The target was a phospholipase D-like domain-containing protein from Burkholderiaceae.

Target sequence: MDLVLYGVASARRSIHVLAYVVTYRPLIEALAAKARAGVDVAIAVDYSESVANDRSGYIRRGLDYLSTAGAAVCVVDRFRLMHDKAMVLDGRSVQTGSINYTAAGAQSNSENVVIGWNDLAMAEAFEQHFRSRLAQCRPLDQVR

Starting minibinder sequence: MSELTKQMLAILDDLLDDFRRELSSLESSGASSEEIEGTELNIKFLEKLKERVEKNGKPKMTINIPKGNGSPLPSYKDGKTTYSSADFDDQ

None of these binders was made or assayed, so all structures and binding effects are predictions.

The Ile65Met/Pro74Ala mutant ranked better than the starting binder and became the working design. Ile65, in the binder's first strand, had made no lasting contact, whereas the longer methionine just reached the target's Asn112. Position 74, in the second strand, had no steady contact as either proline or alanine. So faint a touch does little to explain the gain, and neither substitution can be credited alone.

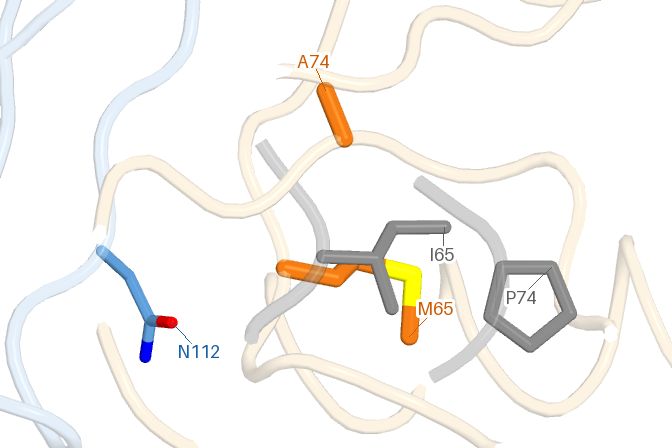
Ile65Met/Pro74Ala is shown with target Asn112, with old side chains in gray, new ones in orange and the target in blue. Dashes in these pictures mark polar contacts in a single prediction; the discussion ignores those that don't recur across predictions.

Leu41Met/Tyr83Asn underperformed the working design in silico and was dropped. Leu41, in the binder's second helix, lay against the target's Ala125, Phe126 and His129, and methionine kept those partners. Position 83, in the third strand, stayed out of the interface. However, binder Glu37 lost its hydrogen bond to target His129, and binder Lys48 came away from target Met122. New contacts elsewhere, including a salt bridge from binder Glu22 to target Lys85, did not compensate. Flexible methionine may have seated the helix less well than leucine.

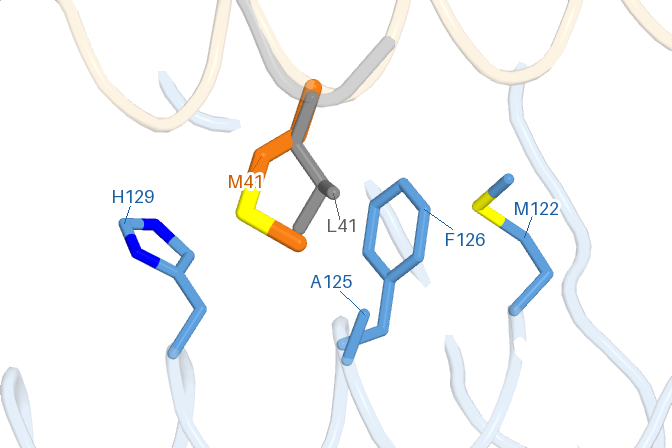
Leu41Met is shown with target Met122, Ala125, Phe126 and His129.

By the model, Leu41Glu/Phe45Leu was far less likely to bind than the working design. Phe45, a helical turn beyond Leu41, had occupied a largely nonpolar site formed by the target's Val94, Thr96, Gly116, Met122 and Phe126. The mutant could not be placed reliably on the target, so its contacts are unknown. Putting a charge against a hydrophobic surface while shrinking the neighboring side chain probably undermined the center of the interface.

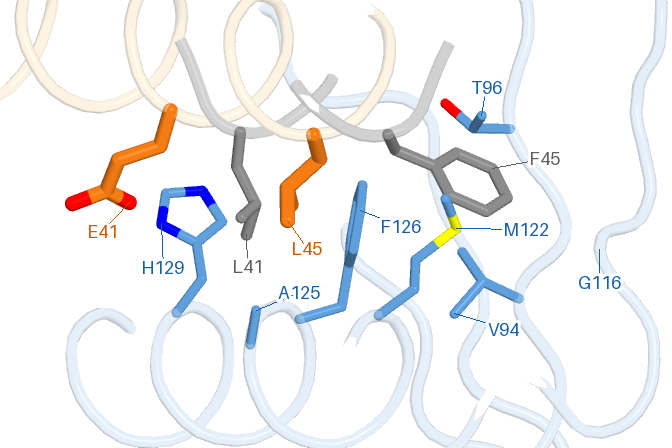
Leu41Glu/Phe45Leu is shown with target Val94, Thr96, Gly116, Met122, Ala125, Phe126 and His129.

The Leu15Phe/Glu34Met mutant ranked lower and was not kept. In the binder's first helix, Leu15 had touched the target's Gly97, Ser98, Asn112 and Val114. Phenylalanine gave up Gly97 and Ser98 and picked up Val113. In the second helix, Met34 retained glutamate's contact with target Phe79 and the backbone hydrogen bond to Arg133, but only rested against Gln136, to which glutamate had hydrogen-bonded. Either the bulkier ring or the lost polar bond could account for the decline.

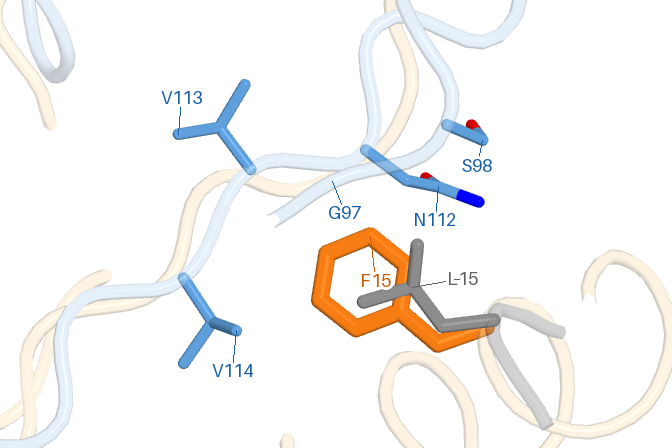
Leu15Phe is shown with target Gly97, Ser98, Asn112, Val113 and Val114.

Asn64Trp/Lys77His was predicted to bind far more weakly than the working design. Asn64, in the binder's first strand, had touched target Leu3 and paired backbone to backbone with target Val113. Lys77, in the second strand, had no regular partner on the target. No dependable bound structure emerged for the mutant. One plausible reading is that the large indole crowded the place where the binder and target strands met, although an effect of His77 on the binder's fold cannot be excluded.

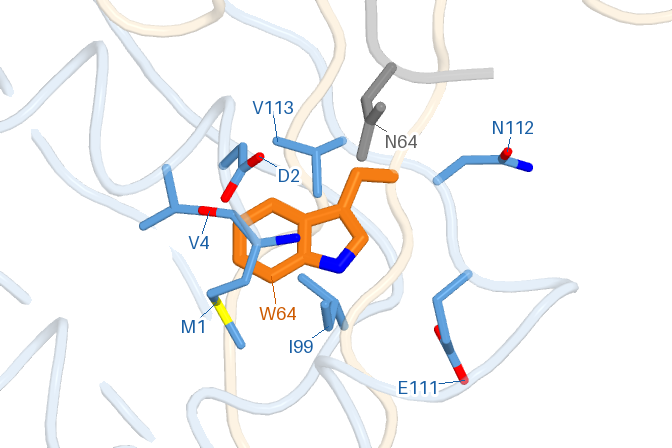
Asn64Trp, laid onto the earlier design's pose, is shown with target residues including Met1, Val4, Ile99, Asn112 and Val113.

With Phe45Lys/Thr62Val, the binder ranked far worse, and the working design stood. The model found no convincing arrangement for this complex. Lysine put a charge in place of the ring that had contacted target Val94, Met122 and Phe126. In the first strand, Thr62 had touched target Leu3, paired with the backbone of Ile115 and hydrogen-bonded to Trp117, and valine has its shape but lacks its hydroxyl. The cost of burying a lysine was probably the larger problem, though the substitutions were not separated.

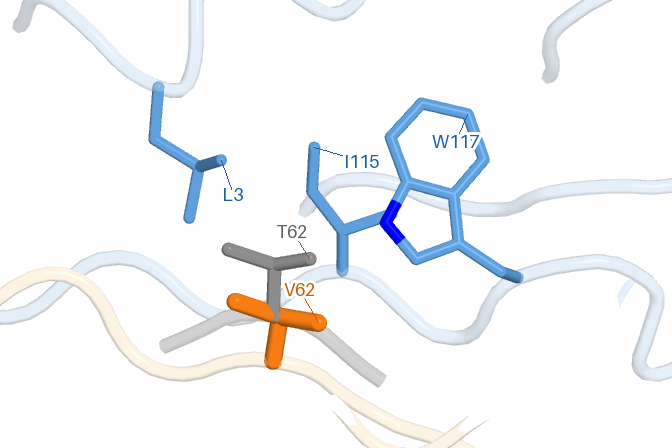
Thr62Val is shown with target Leu3, Ile115 and Trp117.

Gly38Glu/Thr81Ser ranked worse than the working design. Gly38, in the second helix, had only grazed the target's Asp84, His129 and Arg133. Glutamate reached across and hydrogen-bonded to target His129 and the backbone of Lys85, but it also pressed its negative charge close to that of Asp84. Position 81, in the third strand, made no steady contact before or after. Repulsion between the carboxylates may have outweighed the new bonds.

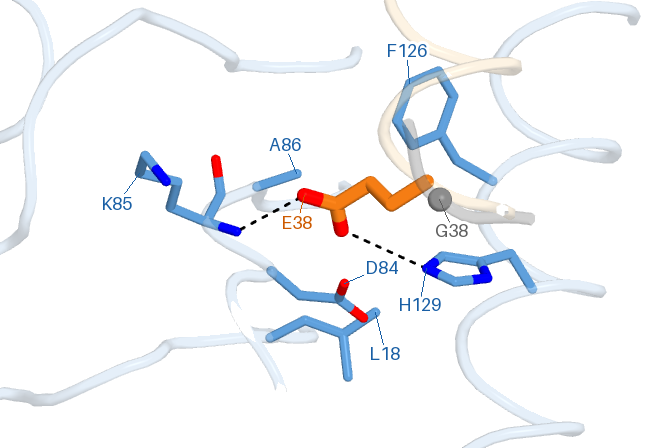
Gly38Glu is shown with target residues including Asp84, Lys85, Phe126 and His129.

In silico, Glu37Phe/Leu41Glu underperformed by a wide margin and was discarded. Glu37, in the second helix, had hydrogen-bonded to the target's His129 and Ser132. Phenylalanine still leaned on His129 but could form neither bond. Glu41 kept target Phe126 while losing Ala125 and His129. Exchanging the polar and nonpolar characters of these positions apparently mismatched both with the facing target helix.

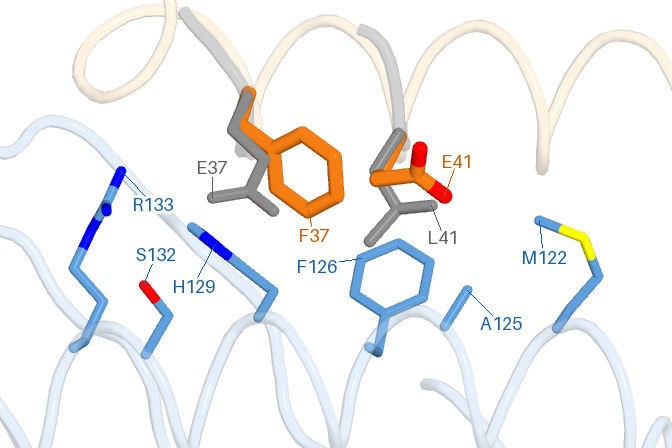
Glu37Phe/Leu41Glu is shown with target Met122, Ala125, Phe126, His129, Ser132 and Arg133.

The model judged Leu49Phe/Thr62Asn less likely to bind, so it was not carried forward. Leu49, in the second helix, had sat against target Val114, which phenylalanine only brushed despite its greater size. Asn62 reproduced threonine's interactions with target Leu3, Ile115 and Trp117. The contacts therefore point toward a poorer fit at position 49, but asparagine also favors strands less than threonine does and may have contributed.

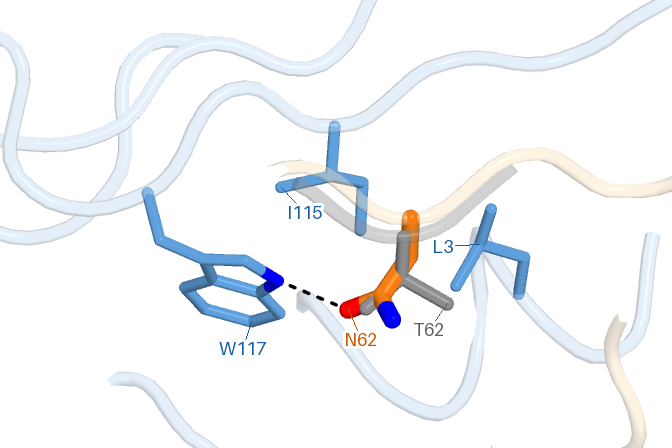
Thr62Asn is shown with target Leu3, Ile115 and Trp117.

Phe19Tyr/Tyr76Met was predicted to bind more weakly than the working design. Phe19, in the first helix, had lightly touched the target's Thr96 and Gly97, and the added hydroxyl hydrogen-bonded to Thr96 and the Gly97 backbone. Position 76, in the second strand, had no stable target contact in either form, while binder Met61 lost its contact with target Val114. The new bonds may not have repaid the cost of stripping water from the hydroxyl, or losing Tyr76 may have unsettled the binder itself.

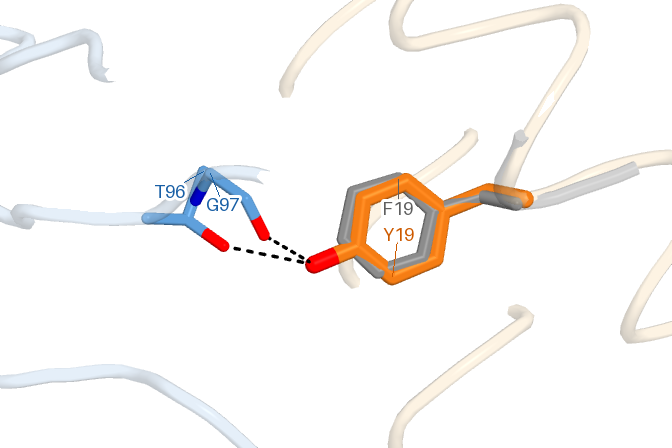
Phe19Tyr is shown with target Thr96 and Gly97.

The Asp18Glu/Pro72Ala mutant outperformed the working design in silico and replaced it. Asp18, in the first helix, had scarcely reached target Ser98, whereas glutamate, longer by a methylene group, settled against that loop residue. Position 72, in the second strand, made no steady contact either way, but its neighbor Leu73 now met target Leu3. Extra reach at position 18 and a strand freed from proline's constraint are both plausible contributors.

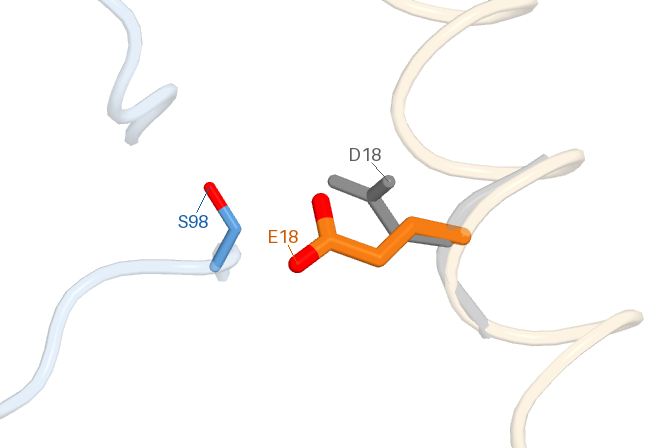
Asp18Glu is shown with target Ser98.

Against this new working design, Phe19Tyr/Phe45Leu ranked lower and was set aside. Tyr19 kept phenylalanine's contact with target Gly97 and again hydrogen-bonded to Thr96 and the Gly97 backbone. Leu45 held on to target Val94, Met122 and Phe126 but no longer reached Thr96 or Gly116. Nearby, binder Lys48 shifted its packing from target Met122 to Asp119. Leucine had suitable chemistry for the site but seemed too small to fill it.

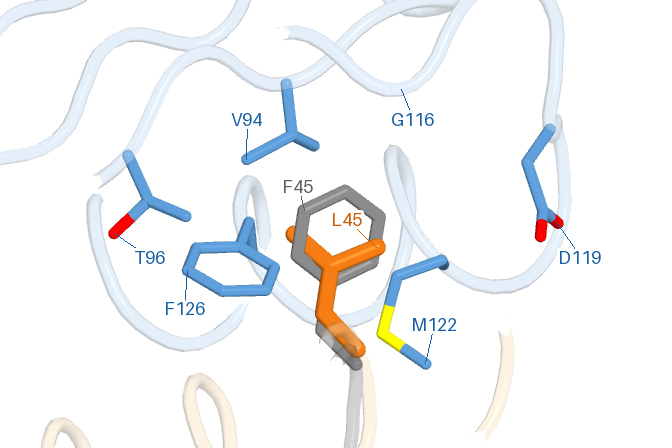
Phe45Leu is shown with target Val94, Thr96, Gly116, Asp119, Met122 and Phe126.

Glu35Trp/Phe45Trp ranked far lower than the working design. In the second helix, Trp35 kept glutamate's contact with target Phe79 and added Arg80. Trp45 retained target Met122 and Phe126, but exchanged the strand residues Val94, Thr96 and Gly116 for Ala121 and Ala125 on the target helix. Binder Lys48 also lost touch with target Met122. The indole appeared too large to sit where the phenyl ring had, suggesting that fit mattered more here than added hydrophobic surface.

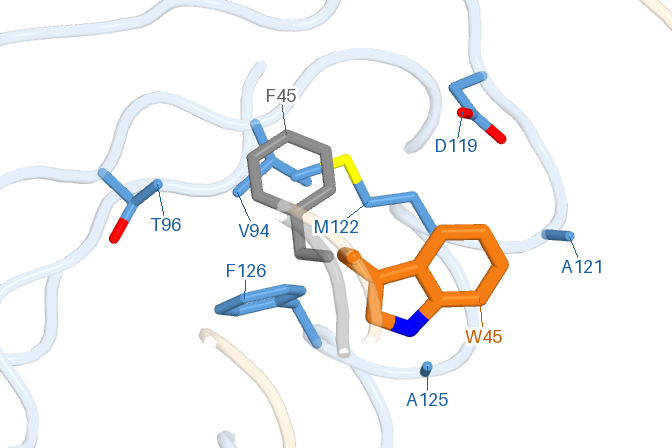
Phe45Trp is shown with target Val94, Thr96, Asp119, Ala121, Met122, Ala125 and Phe126.

Much weaker binding was predicted for Phe19Tyr/Phe45Ile, which left the working design in place. Tyr19 touched target Gly97 and bonded to its backbone, this time without the bond to Thr96. Ile45 kept only target Met122 and Phe126, and binder Lys48 again came off Met122. This mutant differed from Phe19Tyr/Phe45Leu only at position 45, so its steeper fall suggests that isoleucine suited the site less than leucine did. Branching next to the backbone may have kept it from reaching target Val94.

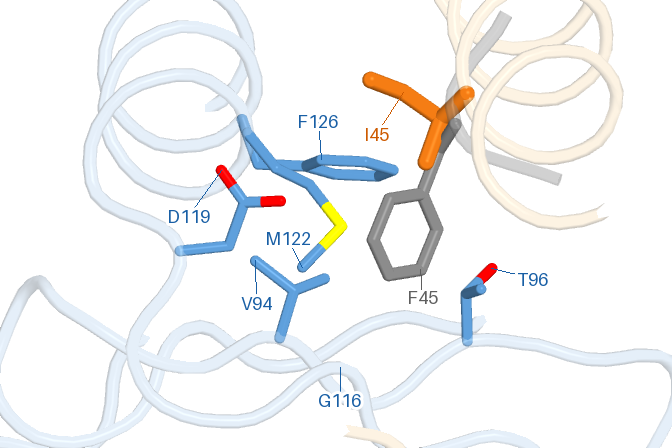
Phe45Ile is shown with target Val94, Thr96, Gly116, Asp119, Met122 and Phe126.

Ile11Ala/Leu41Glu was much less likely to bind, according to the model, and was rejected. Ile11, in the first helix, had rested on target Asn112, and alanine removed most of that side chain. The mutant's position on the target was too uncertain to yield contacts. Leu41Glu had now accompanied a large drop alongside three different substitutions, which implicates a charge facing target Ala125 and Phe126, although it was never tested alone.

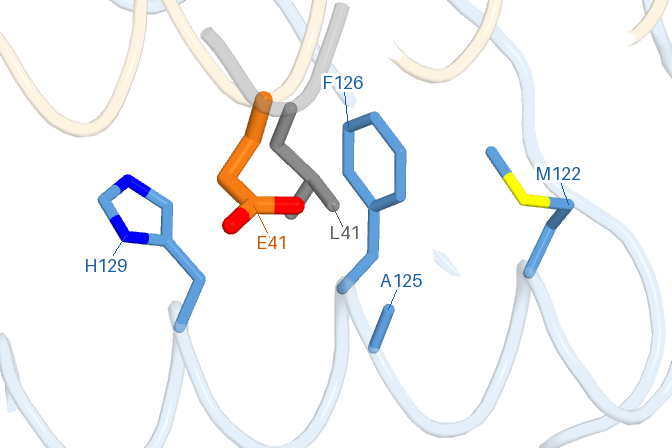
Leu41Glu is shown with target Met122, Ala125, Phe126 and His129.

Leu15Ile/Pro59Tyr was predicted to bind more tightly and was adopted as the working design. Pro59, in the loop before the binder's first strand, had only skimmed the target's Trp117 and Asp119. Tyrosine lay against target Gly116 and Asp119 and hydrogen-bonded to the latter. Ile15 kept target Asn112 but lost Gly97 and Ser98. Elsewhere, binder Leu49 regained contact with target Val114, and binder Arg52 lost its salt bridge to target Asp119. Tyrosine's ring and hydroxyl offer a plausible explanation for the net gain, but neither substitution was isolated.

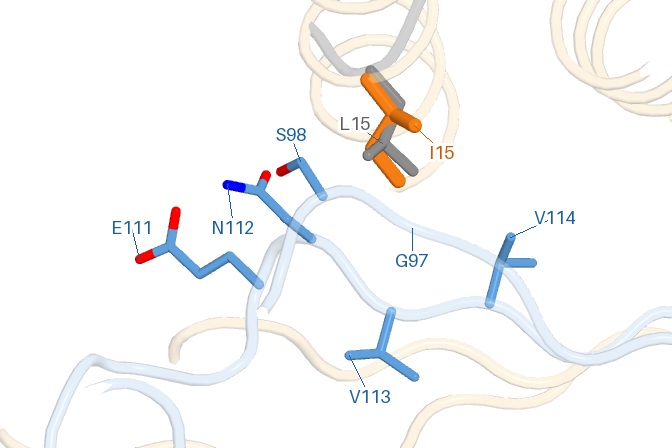
Leu15Ile is shown with target Gly97, Ser98, Glu111, Asn112, Val113 and Val114.

The Glu37Asp/Phe45Ile mutant ranked far worse and was not retained. The shorter Asp37 formed a salt bridge with target Arg133 in place of glutamate's hydrogen bonds to His129 and Ser132. Ile45 again lost target Val94, Thr96 and Gly116. The binder also shifted on the target: its Lys48 parted from Asp119 and Met122 and its Leu49 from Val114, while its Arg52 recovered the salt bridge to Asp119. Altering both anchoring positions probably let the second helix slip.

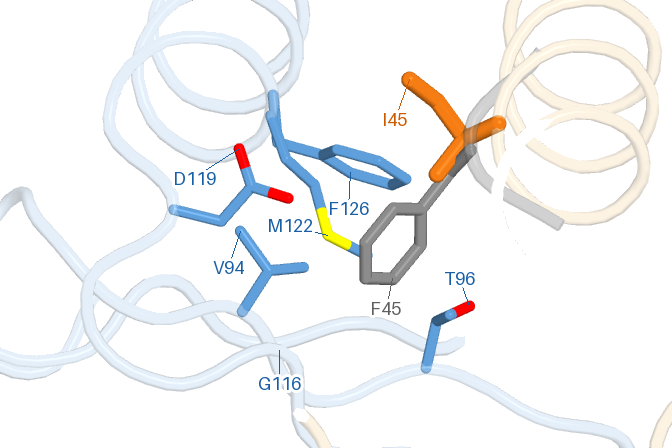
Phe45Ile is shown with target Val94, Thr96, Gly116, Asp119, Met122 and Phe126.

The best design overall carried Leu15Ile/Asp18Glu/Pro59Tyr/Ile65Met/Pro72Ala/Pro74Ala. It ranked far better than the starting binder, and its interface was predicted with confidence.

Final sequence: MSELTKQMLAILDDILDEFRRELSSLESSGASSEEIEGTELNIKFLEKLKERVEKNGKYKMTINMPKGNGSALASYKDGKTTYSSADFDDQ

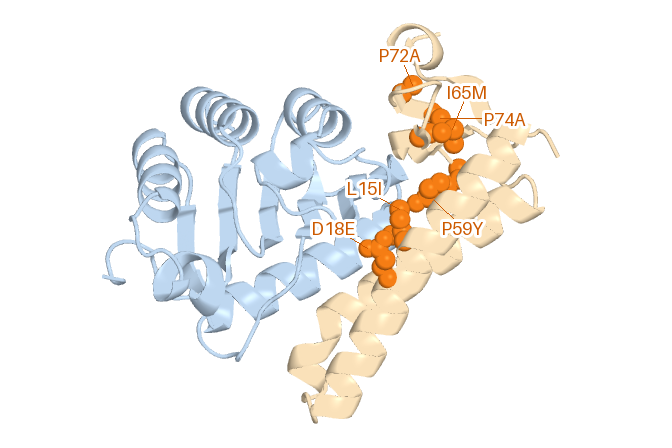
The whole final complex is shown with the target in pale blue, the binder in pale orange and the side chains that differ from the start as orange spheres.

The predictions favored a binder whose second helix presented a closely fitted hydrophobic center. Phenylalanine at position 45 spanned the target's strand residues Val94, Thr96 and Gly116 and its helix residues Met122 and Phe126. Leucines flanked it, with Leu41 against target Ala125, Phe126 and His129, and Leu49 against target Val114. Around that center the model favored polar side chains with enough reach: binder Glu34 for target Arg78 and Gln136, binder Glu37 for His129 and Ser132, binder Asn42 for Thr96, and binder Lys48 for Asp119.

The binder's first strand supplied another anchor, with Lys60, Thr62 and Asn64 pairing along the backbone of target Trp117, Ile115 and Val113. At the edges, the best design placed a tyrosine at position 59 against target Gly116 and Asp119, and a glutamate at position 18 that hydrogen-bonded to target Ser98 and Asn112. Every improving mutant left the second helix intact and combined a peripheral substitution with the replacement of a proline, so those contributions could not be told apart.

With the caveat that substitutions always came in pairs, the predictions argued against charge at binder positions 41 and 45, a smaller or larger replacement for Phe45, a large ring at position 64, and an acidic side chain beside target Asp84. Added hydrogen bonds did not by themselves ensure a higher rank. The model favored preserving the hydrophobic center and the strand pairing while refining the rim around them.